# Mutating a nanobody against a DUF4440 domain-containing protein from Halobacteria

Target sequence: MPSHATCRREIESLHAFFVDWYTGQATANAYDRVERALGADFEMVTPDGERREYAAVVDAIRNRYADREPGTFDIEIRNVETRYANDDCRLLRYEEWQETPDGTTGRVSTVLFEEDPDAPGDVVWRDLHETWLDGPDSDQA

Starting nanobody, numbered sequentially along the chain: DVQLQASGGGSVQAGGSLRLSCVASQNISIFNPMGWYRQVPGSQRERVALIFQEMTLYAGSVEGRFTISRDNAKNSIYLQMNNLKPEDSAVYYCRALTKESYWGQGTQVTVSS

Co-folded model of the target and the binder:
Amino acid sequence: MPSHATCRREIESLHAFFVDWYTGQATANAYDRVERALGADFEMVTPDGERREYAAVVDAIRNRYADREPGTFDIEIRNVETRYANDDCRLLRYEEWQETPDGTTGRVSTVLFEEDPDAPGDVVWRDLHETWLDGPDSDQA
Amino acid sequence: DVQLQASGGGSVQAGGSLRLSCVASQNISIFNPMGWYRQVPGSQRERVALIFQEMTLYAGSVEGRFTISRDNAKNSIYLQMNNLKPEDSAVYYCRALTKESYWGQGTQVTVSS
Repeated sequence: MPSHATCRREIESLHAFFVDWYTGQATANAYDRVERALGADFEMVTPDGERREYAAVVDAIRNRYADREPGTFDIEIRNVETRYANDDCRLLRYEEWQETPDGTTGRVSTVLFEEDPDAPGDVVWRDLHETWLDGPDSDQA
Repeated sequence: DVQLQASGGGSVQAGGSLRLSCVASQNISIFNPMGWYRQVPGSQRERVALIFQEMTLYAGSVEGRFTISRDNAKNSIYLQMNNLKPEDSAVYYCRALTKESYWGQGTQVTVSS
């Protein structure tokens, strides 16, 4: 059974990698972490309602290397909550908040993890659904 | 601090080719990305090509036509631009990224129809 703590660490770790990747602070071989983190049958729905499979997702991440200046992009994970778990998988909900020079945006995500001891965090991302939070925090919370 | 000198711009007819060069004032590790960006007046700078280690990335609009390369012995990167289009007209800047970005002064590329 993939634990809540294992899944939370994977969520946080992958998003720390995205900060390094998008700001050009990661090495090229760190990209293997993304390829190994996603299950072969991984699919997601983006916040804009687009369905993407494994190959499209890894390619999109690859193409965003260093597309932000260092120090101008950050991600915070909030409110990680287990919604269901069994012996093989865990379904979680969490928030992803991005800080950019243009302000703060947020999304809420539902993720299905499957246990995989060969994966970087002992779990693979099996399915992901993201939704824009309506009205990013304009009060600078 | 790193100084970058870009050169090789010029005027060319559509369908032509140019090769841009960028030389760094000191050795830049292959683990530090270097790349080419372009800017049309009134617009934001856009990434054209990037190279770090063995990985290369291209903007969709130039893929198949432009090739970035790196010569570490000369502290240089290059951009071979083939089958140029008027839409490729811009000032081209080279970039080296360590803990911070270093930018060259730019070289003008003008493609006439």

Every structure and binding effect described here is computed rather than measured.

## Candidate 1: Leu57Asp

Leu57, in the nanobody's CDR2, rests against target Arg62 and Asn63. What happens with aspartate there?

Prediction: Computed binding drops sharply, and no reliable bound structure emerges. Despite the nearby arginine, a negative charge probably cannot replace leucine's nonpolar packing.

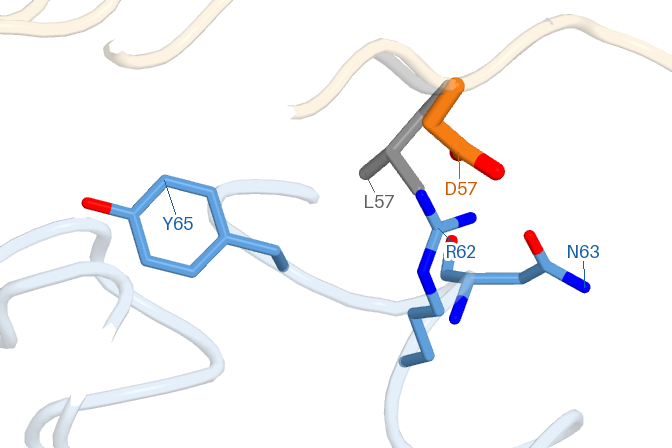
Leu57Asp overlaid on the earlier pose, with the old side chain gray, the new one orange, and target Arg62, Asn63 and Tyr65 blue. Only one of the repeated predictions is pictured each time, with dashes for its possible hydrogen bonds; the text goes by what most predictions agree on, which may be fewer bonds.

## Candidate 2: Gln53Ile

Gln53 in CDR2 touches target Ala28 and hydrogen-bonds to its backbone. How does isoleucine compare?

Prediction: The candidate is predicted to bind much more weakly, and its placement is uncertain. Isoleucine's side chain cannot form that hydrogen bond, which may matter in this version of the loop.

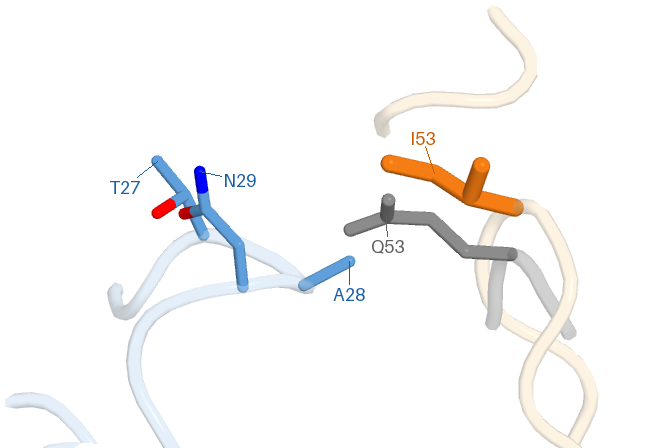
Gln53Ile beside target Thr27, Ala28 and Asn29.

## Candidate 3: Met55Asp

CDR2's Met55 nestles against target Trp21, Tyr31 and Arg62. What does aspartate do here?

Prediction: The modelled interaction gets far weaker, with no dependable docking position. A short, charged side chain likely suits these aromatic neighbors poorly.

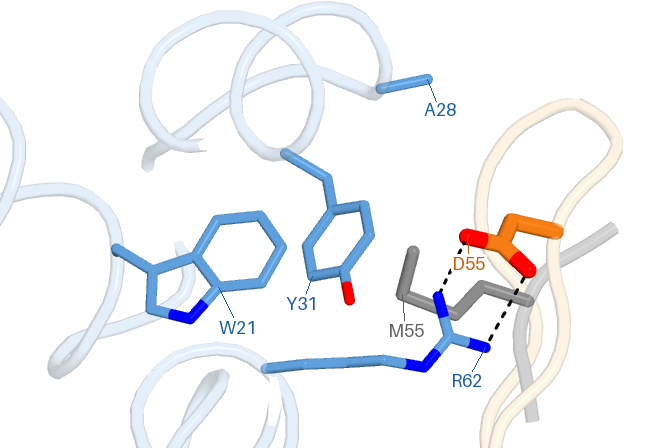
Met55Asp among target Trp21, Ala28, Tyr31 and Arg62.

## Candidate 4: Leu97Glu

In CDR3, Leu97 leans on target Pro70. What if it becomes glutamate?

Prediction: Computed binding goes down steeply, leaving the new contacts unclear. Proline's ring offers nonpolar surface, probably a poor partner for a carboxylate.

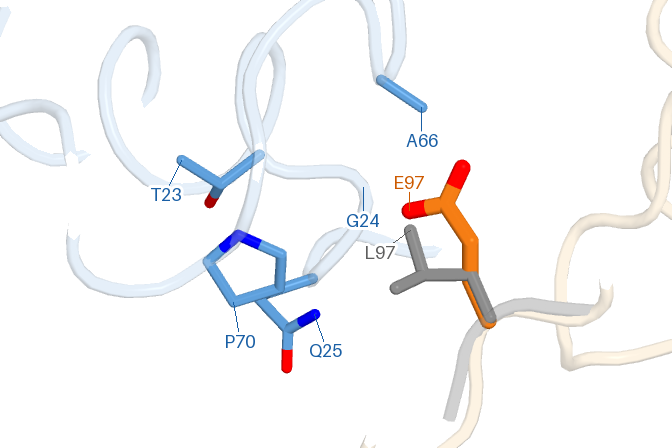
Leu97Glu overlaid on the earlier pose, near target Gly24, Gln25 and Pro70.

## Candidate 5: Arg95Leu

Arg95 in CDR3 forms a salt bridge with target Glu69 and a hydrogen bond to the backbone of target Ala66. How does leucine fare?

Prediction: This nanobody is predicted to bind far more weakly and cannot be placed reliably. Leucine can make neither polar link, which likely explains the loss.

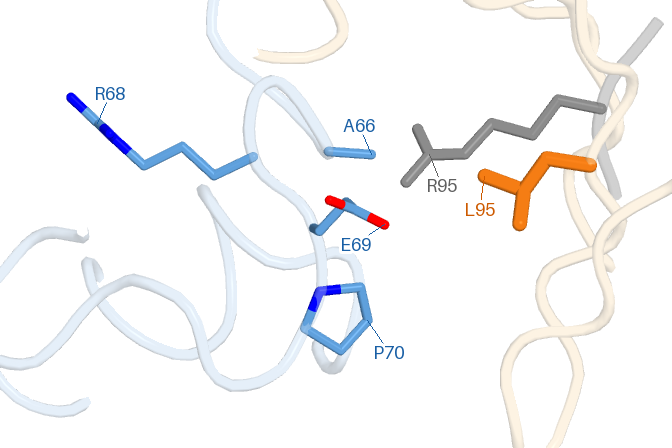
Arg95Leu with target Ala66, Arg68, Glu69 and Pro70.

## Candidate 6: Ser101Tyr

CDR3's Ser101 hydrogen-bonds to target Glu69. What comes of swapping it for tyrosine?

Prediction: The modelled interaction weakens greatly, and the complex is poorly defined. Tyrosine keeps a hydroxyl, but its bulky ring may hold that group too far out to make the same bond.

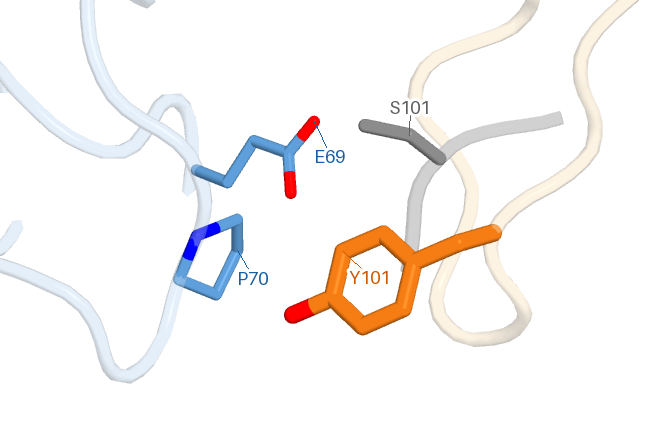
Ser101Tyr near target Glu69 and Pro70.

## Candidate 7: Gln53Met

Nanobody Gln53 contacts target Ala28 through packing and a bond to its backbone. What about methionine, which is similar in size?

Prediction: Computed binding falls a long way, with no trustworthy arrangement of the partners. Since unbranched methionine fares like isoleucine, lost polarity seems a likelier cause than branching, at least in the starting loop.

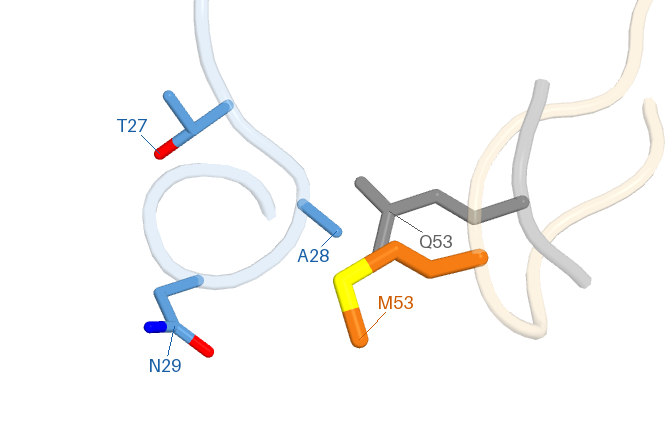
Gln53Met beside target Thr27, Ala28 and Asn29.

## Candidate 8: Leu57Ile

The running best is still the starting design, whose Leu57 touches target Arg62 and Asn63. Does its isomer, isoleucine, make a difference?

Prediction: The candidate is predicted to bind more tightly and becomes the running best. Ile57 touches the same two residues, so the contacts do not explain the gain. Taken with the aspartate result, it suggests a preference for nonpolar packing here.

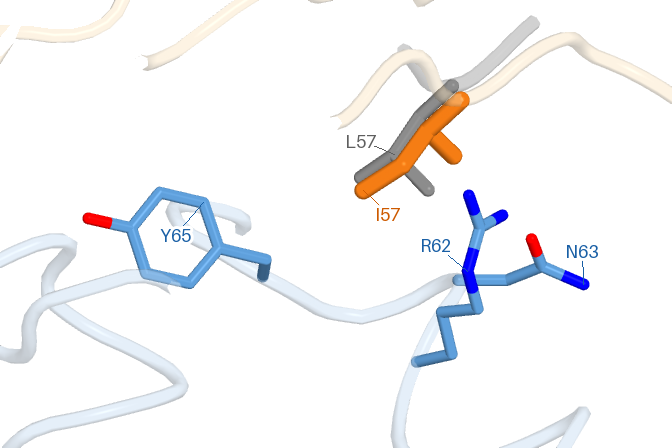
Leu57Ile against target Arg62, Asn63 and Tyr65.

## Candidate 9: Gln53Glu

With Ile57 in place, nanobody Gln53 still lies against target Ala28 and bonds to its backbone. What happens when its amide becomes a carboxylate?

Prediction: Computed binding goes up, and Glu53 joins the running best. It keeps both Ala28 interactions and also touches target Thr27, while nanobody Ile57 reaches target Tyr65. Glutamate may be the better hydrogen-bond acceptor for this stretch of backbone.

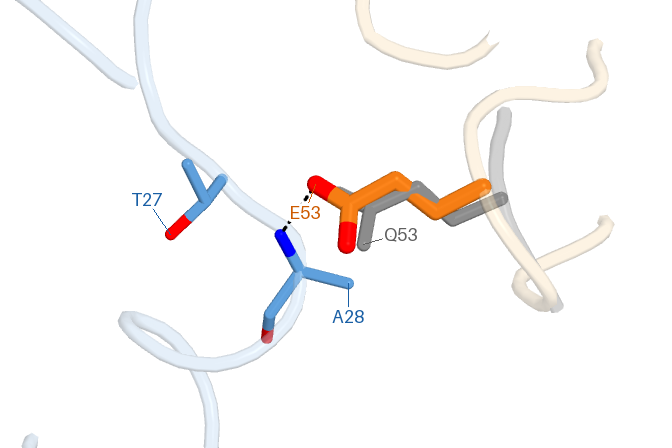
Gln53Glu next to target Thr27 and Ala28.

## Candidate 10: Leu97Lys

Nanobody Leu97 sits against target Pro70. How does positively charged lysine behave there?

Prediction: The modelled interaction becomes much weaker than the running best's, and the binding geometry is uncertain. Both charges have now fared badly here, suggesting that leucine's nonpolar character is what counts.

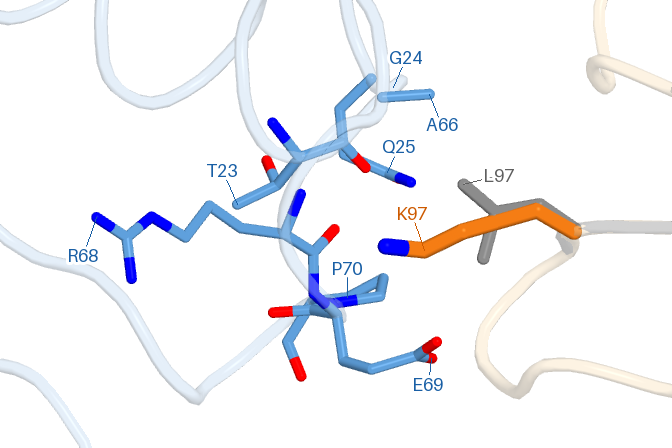
Leu97Lys overlaid on the earlier pose, near target Gly24, Glu69 and Pro70.

## Candidate 11: Phe52Tyr

In the running best, CDR2's Phe52 contacts target Trp21, Ala28 and Tyr65. What does adding a hydroxyl do?

Prediction: Computed binding goes down sharply. Tyr52 still touches Ala28 and Tyr65 but trades Trp21 for target Thr27. Nanobody Glu53 loses its Thr27 and Ala28 contacts, including the hydrogen bond, although nanobody Met55 gains target Tyr65 and Leu97 gains target Gly24. The larger side chain may push Glu53 out of place.

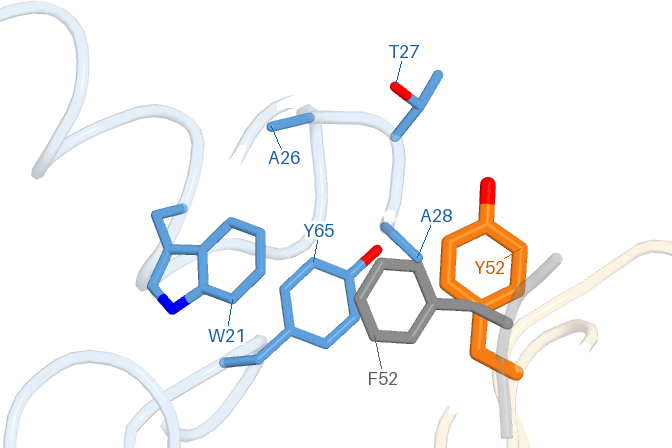
Phe52Tyr among target Trp21, Thr27, Ala28 and Tyr65.

## Candidate 12: Phe52Ala

What if nanobody Phe52 instead becomes alanine, removing the ring that meets target Trp21, Ala28 and Tyr65?

Prediction: The modelled interaction gets stronger, and Ala52 is carried forward with Glu53 and Ile57. Alanine touches only Tyr65, but its neighbors adjust. Nanobody Phe31 takes over target Thr27 from Glu53, which now touches target Asn29 and bonds to its backbone. Nanobody Met55 and Ile57 lose target Tyr31 and Tyr65, respectively. Removing bulk may let the loops settle into a better fit.

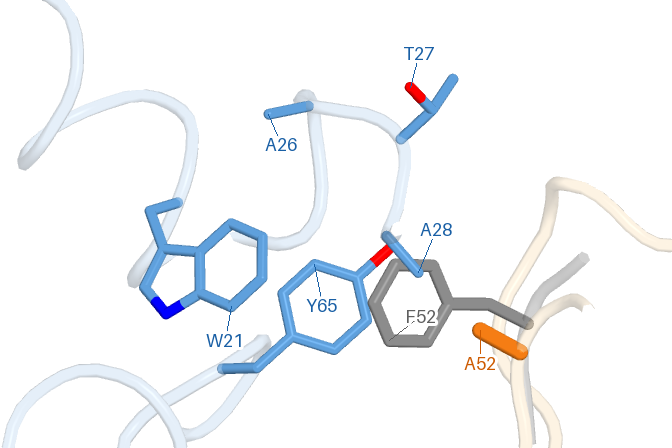
Phe52Ala among target Trp21, Thr27, Ala28 and Tyr65.

## Candidate 13: Phe31Leu

Phe31 in CDR1 now rests on target Thr27. How does leucine compare?

Prediction: Computed binding is about the same, so the running best keeps Phe31. Leu31 also touches Thr27, although nanobody Glu53 loses its bond to target Ala28 and its packing against Asn29. An aromatic ring seems unnecessary here.

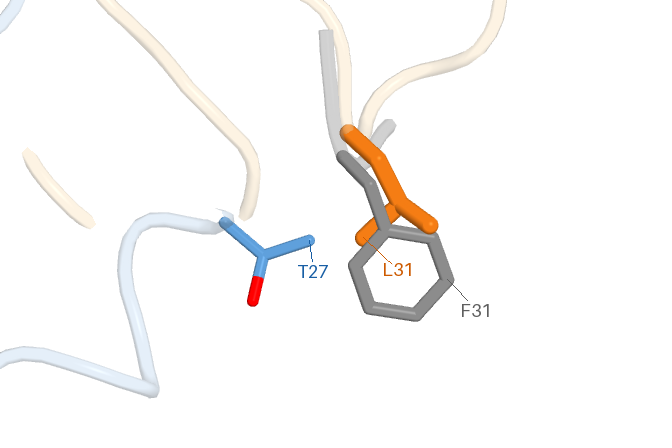
Phe31Leu beside target Thr27.

## Candidate 14: Glu53Leu

Nanobody Glu53 hydrogen-bonds to the backbone of target Ala28 and Asn29, and lies against the latter. What does leucine change?

Prediction: The modelled interaction holds roughly steady, and Glu53 stays. Leu53 touches Asn29 but makes neither bond. This contrasts with isoleucine and methionine, both tried beside Phe52. Perhaps Ala52 lets packing substitute for hydrogen bonding, though leucine's own shape could also be responsible.

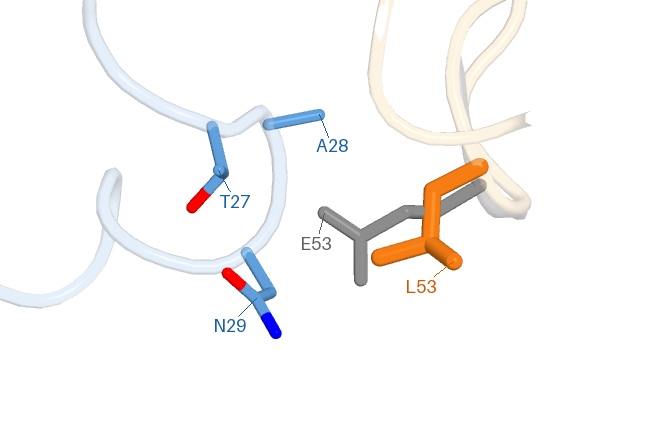
Glu53Leu with target Thr27, Ala28 and Asn29.

## Candidate 15: Arg95Gly

Nanobody Arg95 still pairs with target Glu69 and bonds to the backbone of Ala66. What follows from removing its side chain?

Prediction: The candidate is predicted to bind much more weakly. Gly95 makes no consistent target contact, and nanobody Glu53 loses its hold on target Ala28 and Asn29. Nanobody Leu50, Ile57 and Ser101 gain packing with target Ala66, Tyr65 and Glu69, respectively, without making up the loss. Arginine's polar links probably help orient the whole interface.

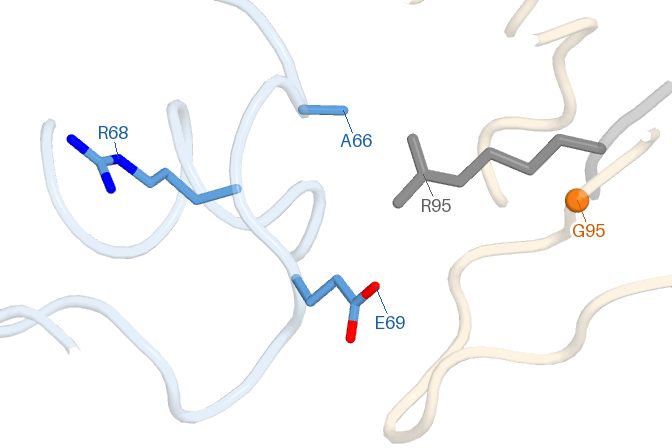
Arg95Gly near target Ala66, Arg68 and Glu69.

## The design with Phe52Ala, Gln53Glu and Leu57Ile

The overall best is candidate 12, which carries these three CDR2 mutations and is predicted to bind much more tightly than the starting nanobody.

Final sequence: DVQLQASGGGSVQAGGSLRLSCVASQNISIFNPMGWYRQVPGSQRERVALIAEEMTIYAGSVEGRFTISRDNAKNSIYLQMNNLKPEDSAVYYCRALTKESYWGQGTQVTVSS

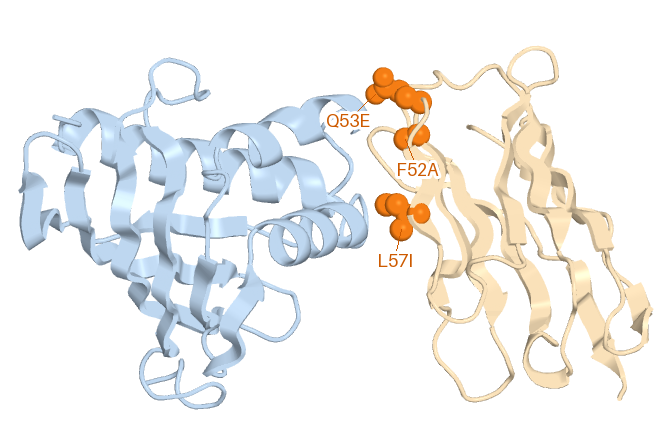
The final complex, with the target pale blue, the nanobody pale orange and the mutated side chains as orange spheres.

## What this target wants from a binder

In CDR3, the predictions favor Arg95 and a small, polar Ser101 to engage target Glu69, with nonpolar Leu97 against target Gly24 and Pro70. In CDR2, they favor nonpolar packing from Met55 on target Trp21, Ala28, Arg62 and Tyr65, and from Ile57 on target Asn63.

Nanobody position 52 does best with small alanine. Beside it, Glu53 bonds to the target backbone, though leucine serves about as well once Ala52 is present. Position 31 accepts phenylalanine or leucine. Nanobody Pro33, Arg47 and Leu50 also meet target Tyr65, and the Thr98 backbone bonds to target Gln25, but these positions remain untested.

The predictions argue against aspartate at nanobody position 55 or 57, either charge at 97, tyrosine at 52 or 101, isoleucine or methionine at 53 alongside Phe52, and giving up Arg95.